# Rebuilding a nanobody's contacts with a cupin domain, one replacement at a time

Target, a cupin domain-containing protein from a Chitinophagaceae bacterium: MRYLIVFACFSVTNLFAQSHVSLDTLIPKGAYENISLQPLNSDSNVTSIVIWIKEEVKPHLHATHSEHAYILEGSGRMLLDGKTIDVKAGDLIFMPQGIVHAVKVTSAVPMKVLSIQAPAFDGKDRIAVDVQW

Starting design, a nanobody, with each chain numbered sequentially from its first residue: QVQLVESGGGLVQAGGSLRLSCAASGSTSSIILMGWYRQAPGKQRDFLAVILSDGRPAYADSVKGRFTISRDNAKNTAYLQMNSLKVEDTAVYYCAAVLRDGSGKHYWGQGTQVTVSS

Here is the predicted structure of the unmutated complex.
């Protein structure tokens, strides 16, 4: 009985309350050291999250998710599948399943990123990889 | 730099099983993960499974429960046990490794054909 009941318990009725979000004015809810996450919307097929990054996201991969990241503010240097690329506001990045990625923030302001992950993402499909970049 | 050689592919009936092997040579002490991908004709290469050097595996949802990744660190070899095979599992299967070399690059084998017949 531990958690099959939770699935039946009703995410569906709340989905429509979150259909519109203004990203331009969204700010972190409080103080944070490196990374602040704010989930926006989720159903079984997709999750959207806003992420603020002050310093870095360490190398990792997703085994069960693909991720699009759209840079809203700031800039950085990104490790992606063996390449180092400079990224900035306005860039869209695709991170397929199994592909190692990381970022080091280069801007004075935090990077603000819209992350879209498919299927639904609960934060647990993040496999750290010590590539020493 | 590593070289990866896959083996164990072939023809198998639907519902059957096959075990793939991937032997690594070269800078094998630097390997931080090994993984398996596949590519069917006309499709992009799909992630299947990864195993970290500490033995922790992870799987794509499409193969979880049917495929098992394992490794023998003494032999620098990763394995993919494939059970309950379906015609849609027909593909070239590729081994990959990522090294602790700062790049995050996948080093690829040449691939082994798996054909599942009905």
């Amino acid at each position: 009985m531990r958690y099959l009941i939770v699935f039946a318990c009703f995410s569906v009725t709340n989905l429509f309350a979150q259909s519109h979000v203004s990203l331009d004015t969204l700010i972190p809810k409080g103080a944070y050291e490196n990374i602040s996450l704010q989930p926006l919307n989720s159903d079984s097929n997709v999750t959207s999250i806003v992420i603020w990054i002050k310093e870095e996201v360490k190398p990792h991969l997703h085994a069960t998710h693909s991720e699009h990241a759209y840079i809203l503010e700031g800039s950085g240097r990104m490790l992606l599948d063996g390449k180092t690329i400079d990224v900035k506001a306005g860039d869209l990045i695709f991170m397929p399943q199994g592909i190692v990625h990381a970022v080091k923030v280069t801007s004075a302001v935090p990077m603000k990123v819209l992350s879209i992950q498919a299927p639904a993402f609960d934060g647990k499909d993040r496999i750290a990889v010590d590539v020493q970049w | 730099q590593v070289q990866l050689v896959e083996s164990g592919g072939g023809l198998v009936q639907a519902g059957g099983s096959l075990r793939l092997s991937c032997a690594a040579s070269g800078s094998t002490s630097s390997i931080i993960l090994m993984g398996w991908y596949r590519q069917a004709p006309g499709k992009q290469r799909d992630f299947l499974a990864v195993i970290l050097s500490d033995g922790r595996p992870a799987y794509a949802d499409s193969v979880k429960g049917r495929f098992t990744i394992s490794r023998d660190n003494a032999k620098n070899t990763a394995y993919l046990q494939m059970n309950s095979l379906k015609v849609e599992d027909t593909a070239v299967y590729y081994c990959a490794a990522v090294l602790r070399d700062g790049s995050g690059k996948h080093y690829w084998g040449q691939g082994t054909q798996v054909t599942v017949s009905s």

The structures described here are computed models, and the binding outcomes are predictions derived from them, not laboratory measurements.

## Round 1: p.Tyr59Leu and p.His106Leu

Q: The starting design is the first template. Tyr59 in CDR2 lightly touches the target's Ala63 and Thr64, while His106 in CDR3 hydrogen-bonds through its side chain to the backbone of the target's Gly98 and rests against Ile99. What happens when both become leucine?

A: The pair is predicted to be beneficial, and it becomes the new template. Leu59 keeps the same light contacts. Leu106 gives up the hydrogen bond and only grazes the target's Asp81, Gly98 and Ile99. The contacts alone don't explain the gain; a nonpolar side chain may simply suit the surroundings of Ile99 better. The two replacements can't be separated here.

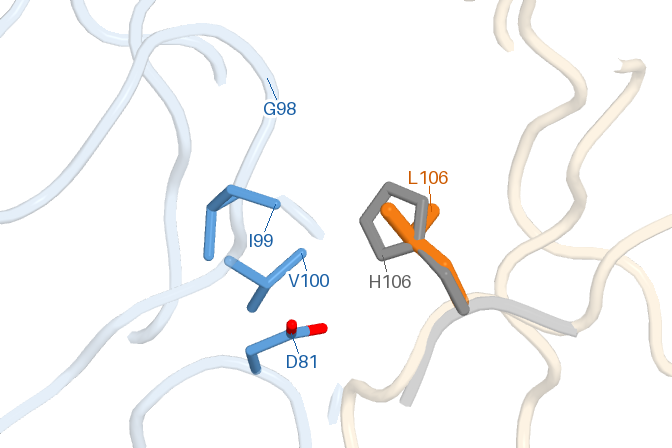
Close-up of p.His106Leu, with the old side chain in gray, the new one in orange and the target's Asp81, Gly98, Ile99 and Val100 in blue. Each close-up shows one of several predicted models, with close polar atoms joined by dashes; the description keeps to bonds found in a majority of the models.

## Round 2: p.Ser103Glu

Q: Ser103 in CDR3 makes slight contact with the target's Leu79, Gly82 and Val131. Does a longer, negatively charged side chain do more?

A: This replacement is predicted to be neutral, so the template stays. Glu103 reaches the target's Trp133, and its backbone pairs with that of Gly82. Nearby, the binder's Arg100 gains contacts with Gln132. Perhaps the added charge offsets these gains, since none of the target residues Glu103 contacts is basic.

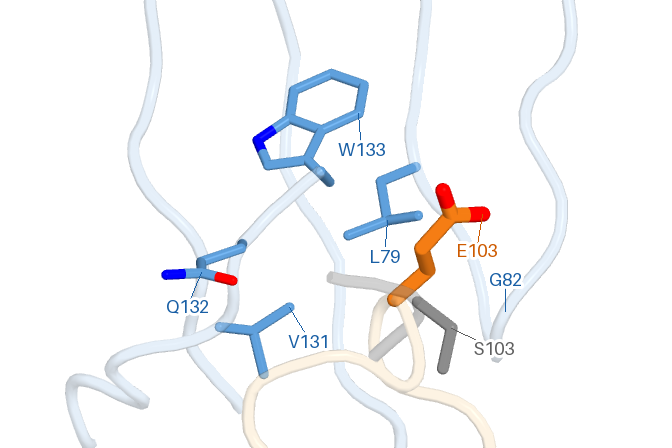
Close-up of p.Ser103Glu with the target's Leu79, Gly82, Val131, Gln132 and Trp133.

## Round 3: p.Ile32Pro

Q: Ile32 in CDR1 lies against the target's Val129 and Val131. Can proline, also nonpolar but smaller, take over?

A: It is expected to reduce affinity, and the template is kept. Pro32 loses both valines and merely brushes the target's Asp130. The binder's Arg100 does form a salt bridge with Asp130, but that doesn't make up the difference. The likely reason is size: proline offers less nonpolar surface to the valines.

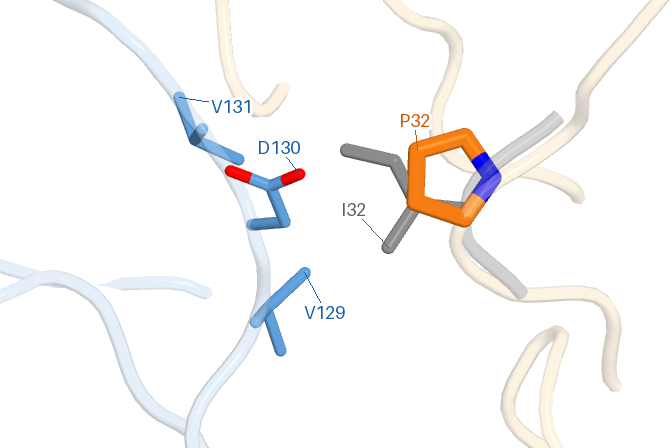
Close-up of p.Ile32Pro with the target's Val129, Asp130 and Val131.

## Round 4: p.Leu106His

Q: The template has Leu106, which touches the target only lightly. What does histidine do here when Leu59 stays in place?

A: Predicted affinity falls, so Leu106 stays. His106 regains its side-chain hydrogen bond to the backbone of the target's Gly98 and its contact with Ile99, and Arg100 regains its salt bridge with Asp130. The binder's Ala58 loses its contact with Ile127. More contacts, yet a poorer prediction: one inference is that burying a polar ring costs more than its hydrogen bond returns.

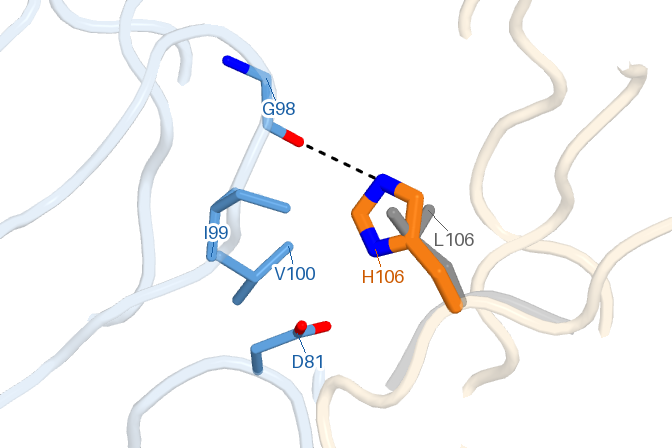
Close-up of p.Leu106His with the target's Asp81, Gly98, Ile99 and Val100.

## Round 5: p.Gly102Val and p.Ser103Asp

Q: Gly102 and Ser103 are neighbors in CDR3, both making light contacts, with the target's Val131 common to the two. What if one gains a nonpolar branch and the other a negative charge?

A: Together they are predicted to be deleterious, and the template is unchanged. Asp103 settles against the target's Gly82 and pairs with it backbone to backbone, but Val102 holds no lasting contact with the target. The added bulk at 102 may be poorly accommodated, although the pair doesn't show which replacement does the harm.

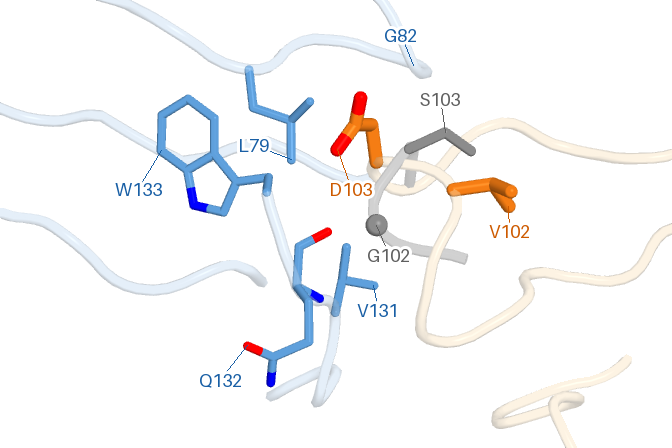
Close-up of p.Gly102Val and p.Ser103Asp with the target's Leu79, Gly82, Val131, Gln132 and Trp133.

## Round 6: p.Gly102Trp

Q: Now position 102 changes alone. Glycine lightly touches the target's Val131, Gln132 and Trp133; can a large aromatic side chain find more to hold?

A: No; it is expected to reduce affinity, and Gly102 remains. Trp102 makes only slight contact with the target's Gly82. Its neighbors Arg100 and Ser103 both gain backbone hydrogen bonds with Gln132, but the prediction still drops. A big side chain that finds so little to rest against is plausibly a burden.

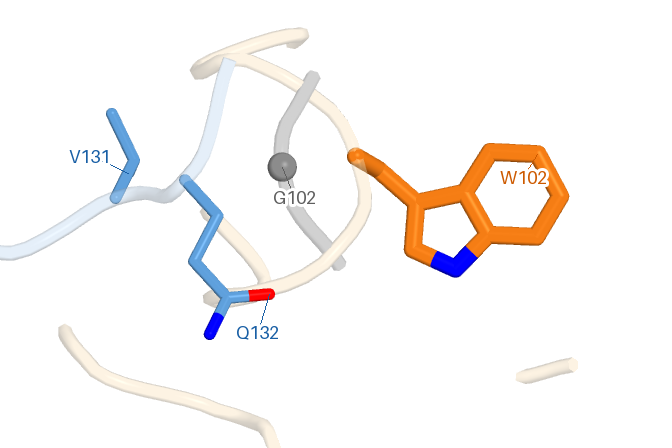
Close-up of p.Gly102Trp with the target's Val131 and Gln132.

## Round 7: p.Ser103Asn

Q: Position 103 returns, still serine in the template. How does asparagine, polar but uncharged, behave?

A: Asparagine is predicted to be beneficial and joins the template. Asn103 sits firmly against the target's Leu79 and Gly82, and its backbone hydrogen-bonds with that of Gly82. Arg100 also gains a backbone hydrogen bond and closer contact with Gln132. Glu103 had the same backbone pairing without a predicted gain, so a compact side chain without charge may be what helps.

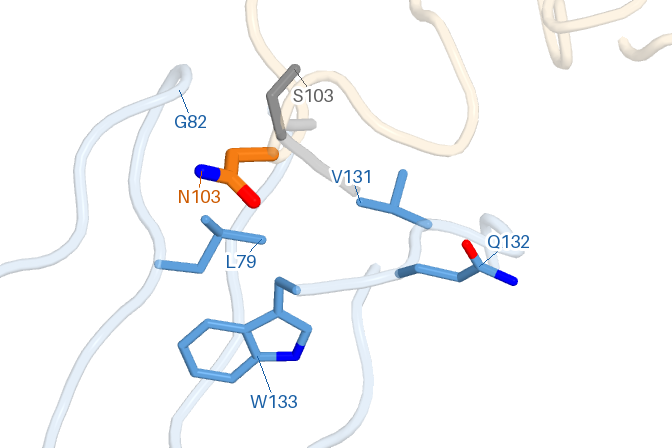
Close-up of p.Ser103Asn with the target's Leu79, Gly82, Val131, Gln132 and Trp133.

## Round 8: p.Leu33Ser and p.Leu106Lys

Q: Leu33 in CDR1 leans on the target's Val129, and Leu106 lightly touches Asp81 and Ile99. What if both nonpolar side chains turn polar, one of them charged?

A: The pair is predicted to be strongly deleterious, and the template holds. The model no longer places the binder reliably, so there are no new contacts to interpret. Losing two nonpolar side chains at once is a reasonable explanation, but their shares can't be divided.

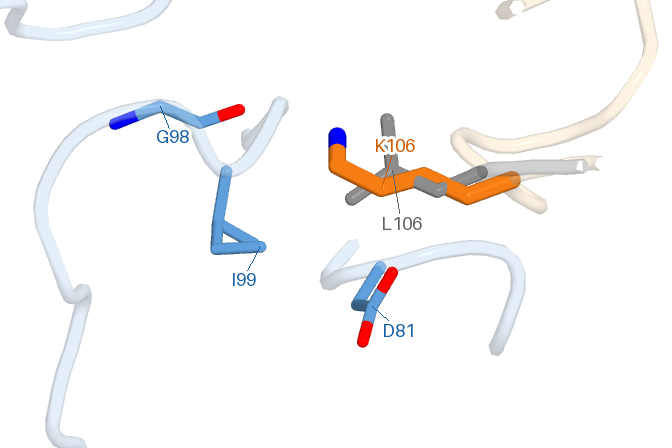
Close-up of p.Leu106Lys, laid onto the earlier design's pose, with the target's Asp81, Gly98 and Ile99.

## Round 9: p.Leu52Tyr and p.Gly102Tyr

Q: Leu52 in CDR2 rests on the target's Ile127, and Gly102 grazes Gly82. Do two tyrosines improve on them?

A: They are expected to reduce affinity sharply, so neither is kept. Tyr52 holds on to Ile127 and adds a side-chain hydrogen bond to the backbone of the target's Ala128, while Tyr102 touches Gly82 no more than glycine did. Arg100 loses its contact with Gln132. These contacts don't account for so large a drop; bulk at 102 may contribute.

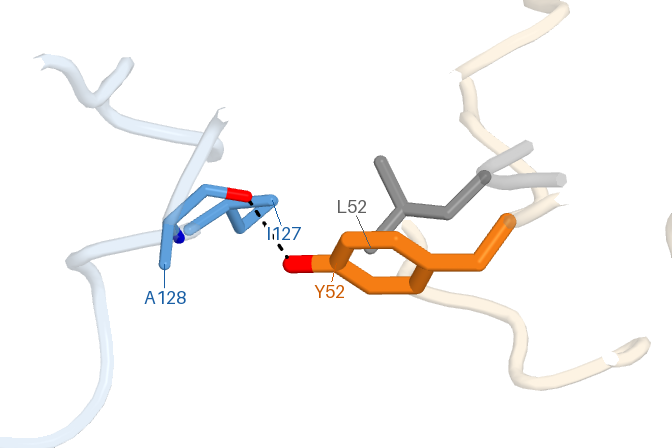
Close-up of p.Leu52Tyr with the target's Ile127 and Ala128.

## Round 10: p.Ile32Pro and p.Leu33Trp

Q: In the current template, Ile32 covers the target's Val129, Asp130 and Val131, with Leu33 beside it on Val129. Does proline fare differently when tryptophan replaces Leu33?

A: The combination is predicted to be deleterious, and the template stays. Trp33 keeps Val129 and adds the target's Leu61, but Pro32 loses Val131, and the binder's Tyr37 loses its hydrogen bond to the backbone of Gly98. Proline's smaller nonpolar surface is again a likely factor; Trp33's own effect remains unknown.

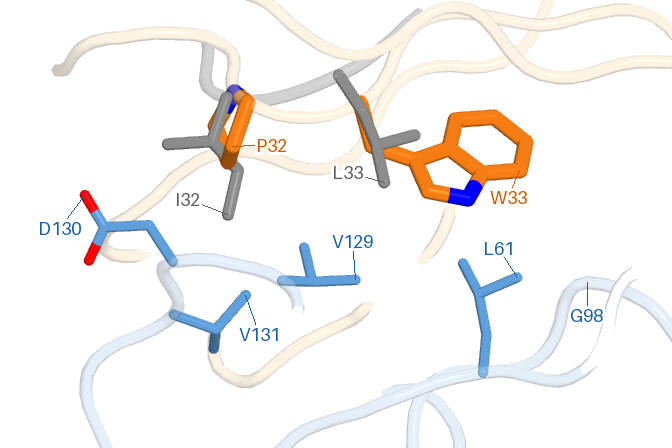
Close-up of p.Ile32Pro and p.Leu33Trp with the target's Leu61, Gly98, Val129, Asp130 and Val131.

## Round 11: p.Leu99Ile and p.Gly104Glu

Q: Leu99 in CDR3 lightly touches the target's Val131. Gly104, in the same loop, grazes Asp81, Gly82, Val100 and Val131. What follows from a change of branching at one and a charged side chain at the other?

A: A large predicted loss, and the template is retained. The binder has no dependable placement in this model, so its contacts can't be read. Gly104 touches four target residues without any side chain, so added bulk may not fit, though the pair leaves Ile99's part open.

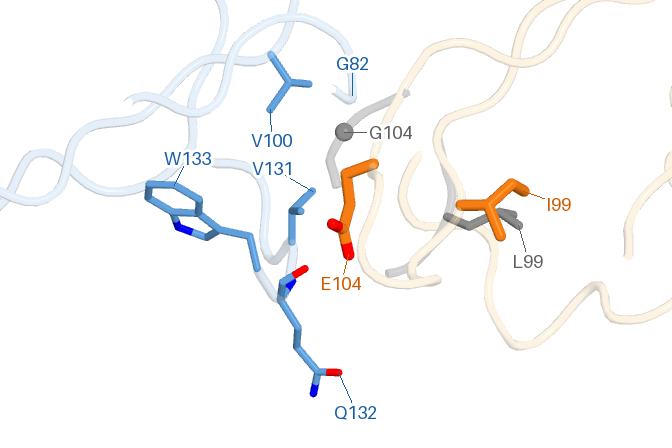
Close-up of p.Leu99Ile and p.Gly104Glu, laid onto the earlier design's pose, with the target's Gly82, Val100, Val131, Gln132 and Trp133.

## Round 12: p.Lys105Arg

Q: Lys105 in CDR3 lightly touches the target's Asp81 and Gly82. Does it matter which positively charged side chain sits here?

A: Apparently not: the replacement is predicted to be neutral, and the template keeps lysine. Arg105 makes the same light contacts, while the binder's Val98 gains contact with Val100. The preserved positive charge near Asp81 probably explains the similarity.

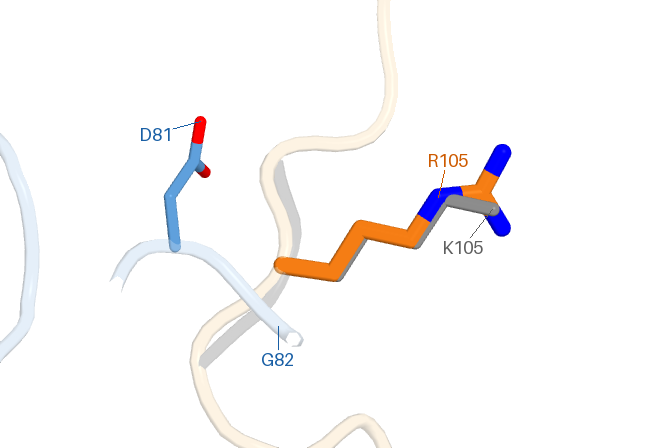
Close-up of p.Lys105Arg with the target's Asp81 and Gly82.

## Round 13: p.Ile32Leu and p.Asp101Glu

Q: Two conservative replacements arrive together. Ile32 covers the target's Val129, Asp130 and Val131, and Asp101 in CDR3 lightly touches Gln132. Can such small changes matter?

A: They are expected to enhance affinity, and both enter the template. Leu32 rests on the same three target residues, Glu101 loses its light contact, and Val98 gains contact with Val100. The contacts offer no clear reason, and the credit can't be assigned to either replacement.

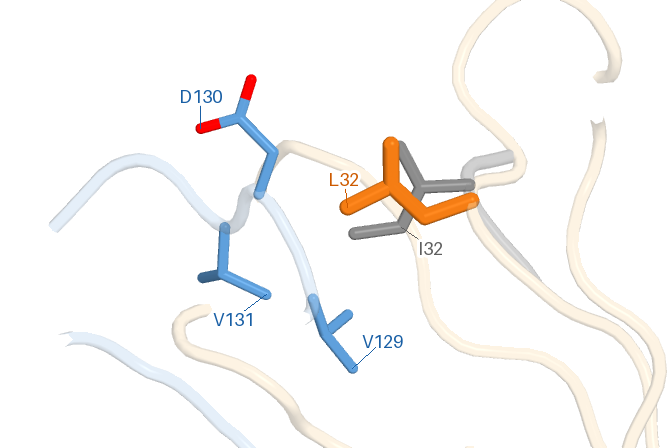
Close-up of p.Ile32Leu with the target's Val129, Asp130 and Val131.

## Round 14: p.Leu33Phe and p.Gly104Asn

Q: Leu33 still sits on the target's Val129, and Gly104 still grazes its four neighbors. How do an aromatic ring and a modest polar side chain fare there?

A: The pair is predicted to be strongly deleterious and is not carried forward. Once more the model gives no trustworthy placement. Extra bulk at both positions is a plausible cause, but not one that can be pinned to either.

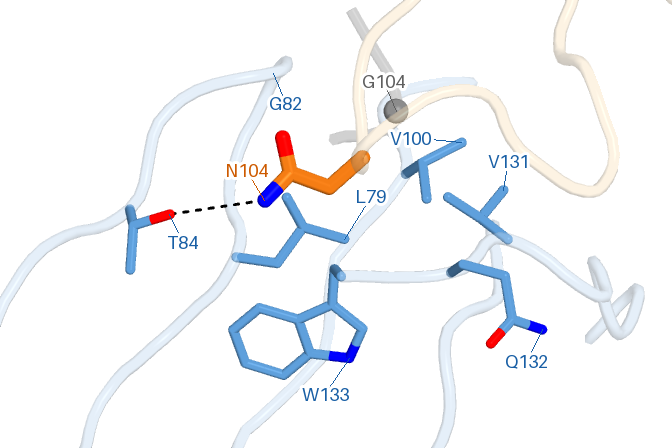
Close-up of p.Gly104Asn with the target's Leu79, Gly82, Thr84, Val100, Val131, Gln132 and Trp133.

## Round 15: p.Arg100Thr and p.Gly104Phe

Q: Arg100 in CDR3 lies against the target's Gln132 and shares a backbone hydrogen bond with it. What if it shortens to threonine while Gly104 gains an aromatic ring?

A: Predicted affinity drops steeply, and the template remains. Phe104 meets six target residues: Pro59, Leu79, Val100, Val129, Val131 and Trp133. Yet Thr100 loses its hold on Gln132, Leu32 leaves Asp130 and Leu33 leaves Val129. The large ring may gain its contacts at its neighbors' expense.

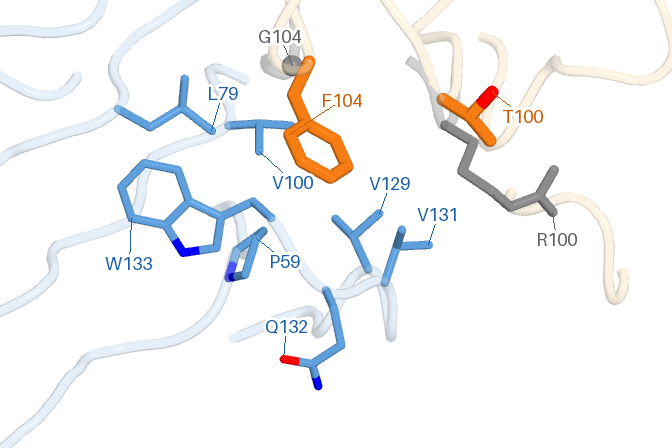
Close-up of p.Arg100Thr and p.Gly104Phe with the target's Pro59, Leu79, Val100, Val129, Val131, Gln132 and Trp133.

## Round 16: p.Gly104Ile and p.Lys105Leu

Q: Both neighbors lightly touch the target's Asp81 and Gly82. Can nonpolar side chains replace glycine and a positive charge?

A: This pair is expected to reduce affinity greatly, so the template stands. No reliable placement emerges. Bulk at 104 and the lost charge near Asp81 are both possible causes, and the round can't tell them apart.

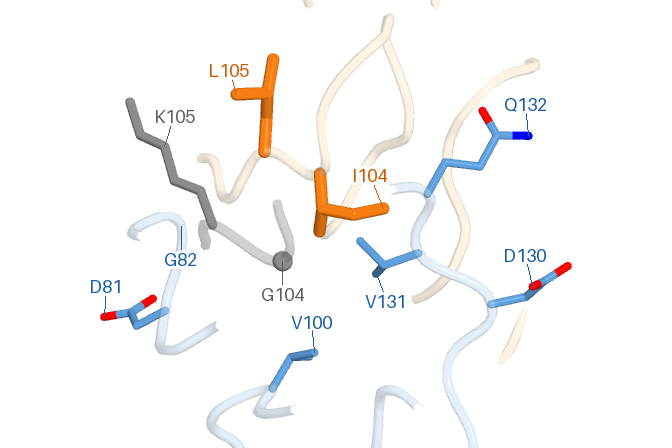
Close-up of p.Gly104Ile and p.Lys105Leu, laid onto the earlier design's pose, with the target's Asp81, Gly82, Val100, Asp130, Val131 and Gln132.

## Round 17: p.Leu32Pro and p.Arg100Thr

Q: Leu32 covers the target's Val129, Asp130 and Val131. What happens when proline replaces it and threonine replaces Arg100?

A: The pair is predicted to be deleterious, and the template is kept. Thr100 retains both the backbone hydrogen bond and the contact with Gln132, whereas Pro32 loses Val131. That again suggests proline covers too little nonpolar surface, though Thr100 may also contribute.

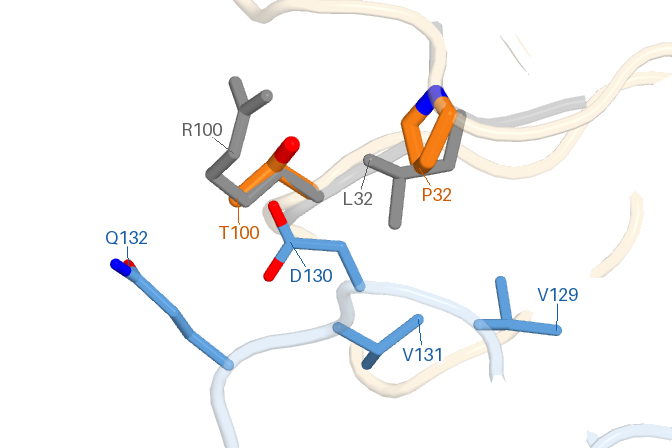
Close-up of p.Leu32Pro and p.Arg100Thr with the target's Val129, Asp130, Val131 and Gln132.

## The final design

The best design overall is the template set in Round 13. It carries Leu32, Leu59, Glu101, Asn103 and Leu106, and is predicted to bind far better than the start.

Final design: QVQLVESGGGLVQAGGSLRLSCAASGSTSSILLMGWYRQAPGKQRDFLAVILSDGRPALADSVKGRFTISRDNAKNTAYLQMNSLKVEDTAVYYCAAVLREGNGKLYWGQGTQVTVSS

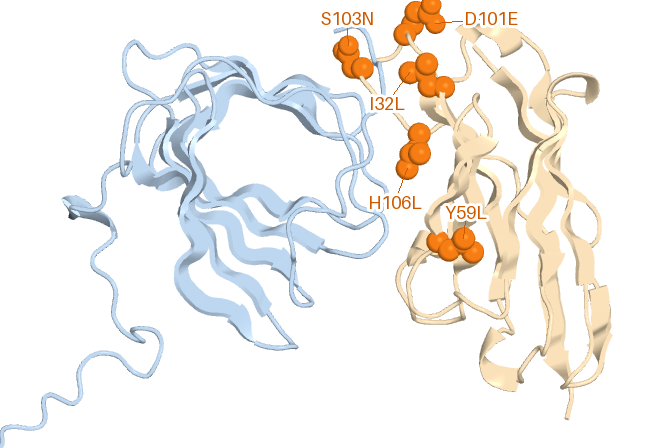
The whole final complex, with the target in pale blue, the binder in pale orange and the side chains that differ from the start as orange spheres.

## What this target wants from a binder

The predictions favor a nonpolar CDR1 surface against the target's Val129 to Val131. At 32, leucine or isoleucine serves well, and proline loses each time, once on its own. Leucine at 33 is the safest choice, since serine, tryptophan and phenylalanine all appear in losing pairs. Leucine at 52, resting on Ile127, is likewise best kept: tyrosine was tried only in a losing pair.

In CDR3, position 103 favors asparagine, compact and uncharged, against Leu79 and Gly82. Position 106 favors leucine over histidine, even though histidine makes more contacts. Position 105 accepts either lysine or arginine near Asp81. Arginine at 100 is worth keeping for Gln132, although threonine was never tested alone.

The predictions advise against bulk at the CDR3 glycines. At 102, tryptophan loses by itself, and valine and tyrosine lose in pairs. At 104, all four replacements belong to pairs with large predicted losses, which is consistent but not isolated evidence. The broader lesson is that extra contacts don't guarantee a better prediction: what a side chain costs its surroundings may matter as much as what it touches.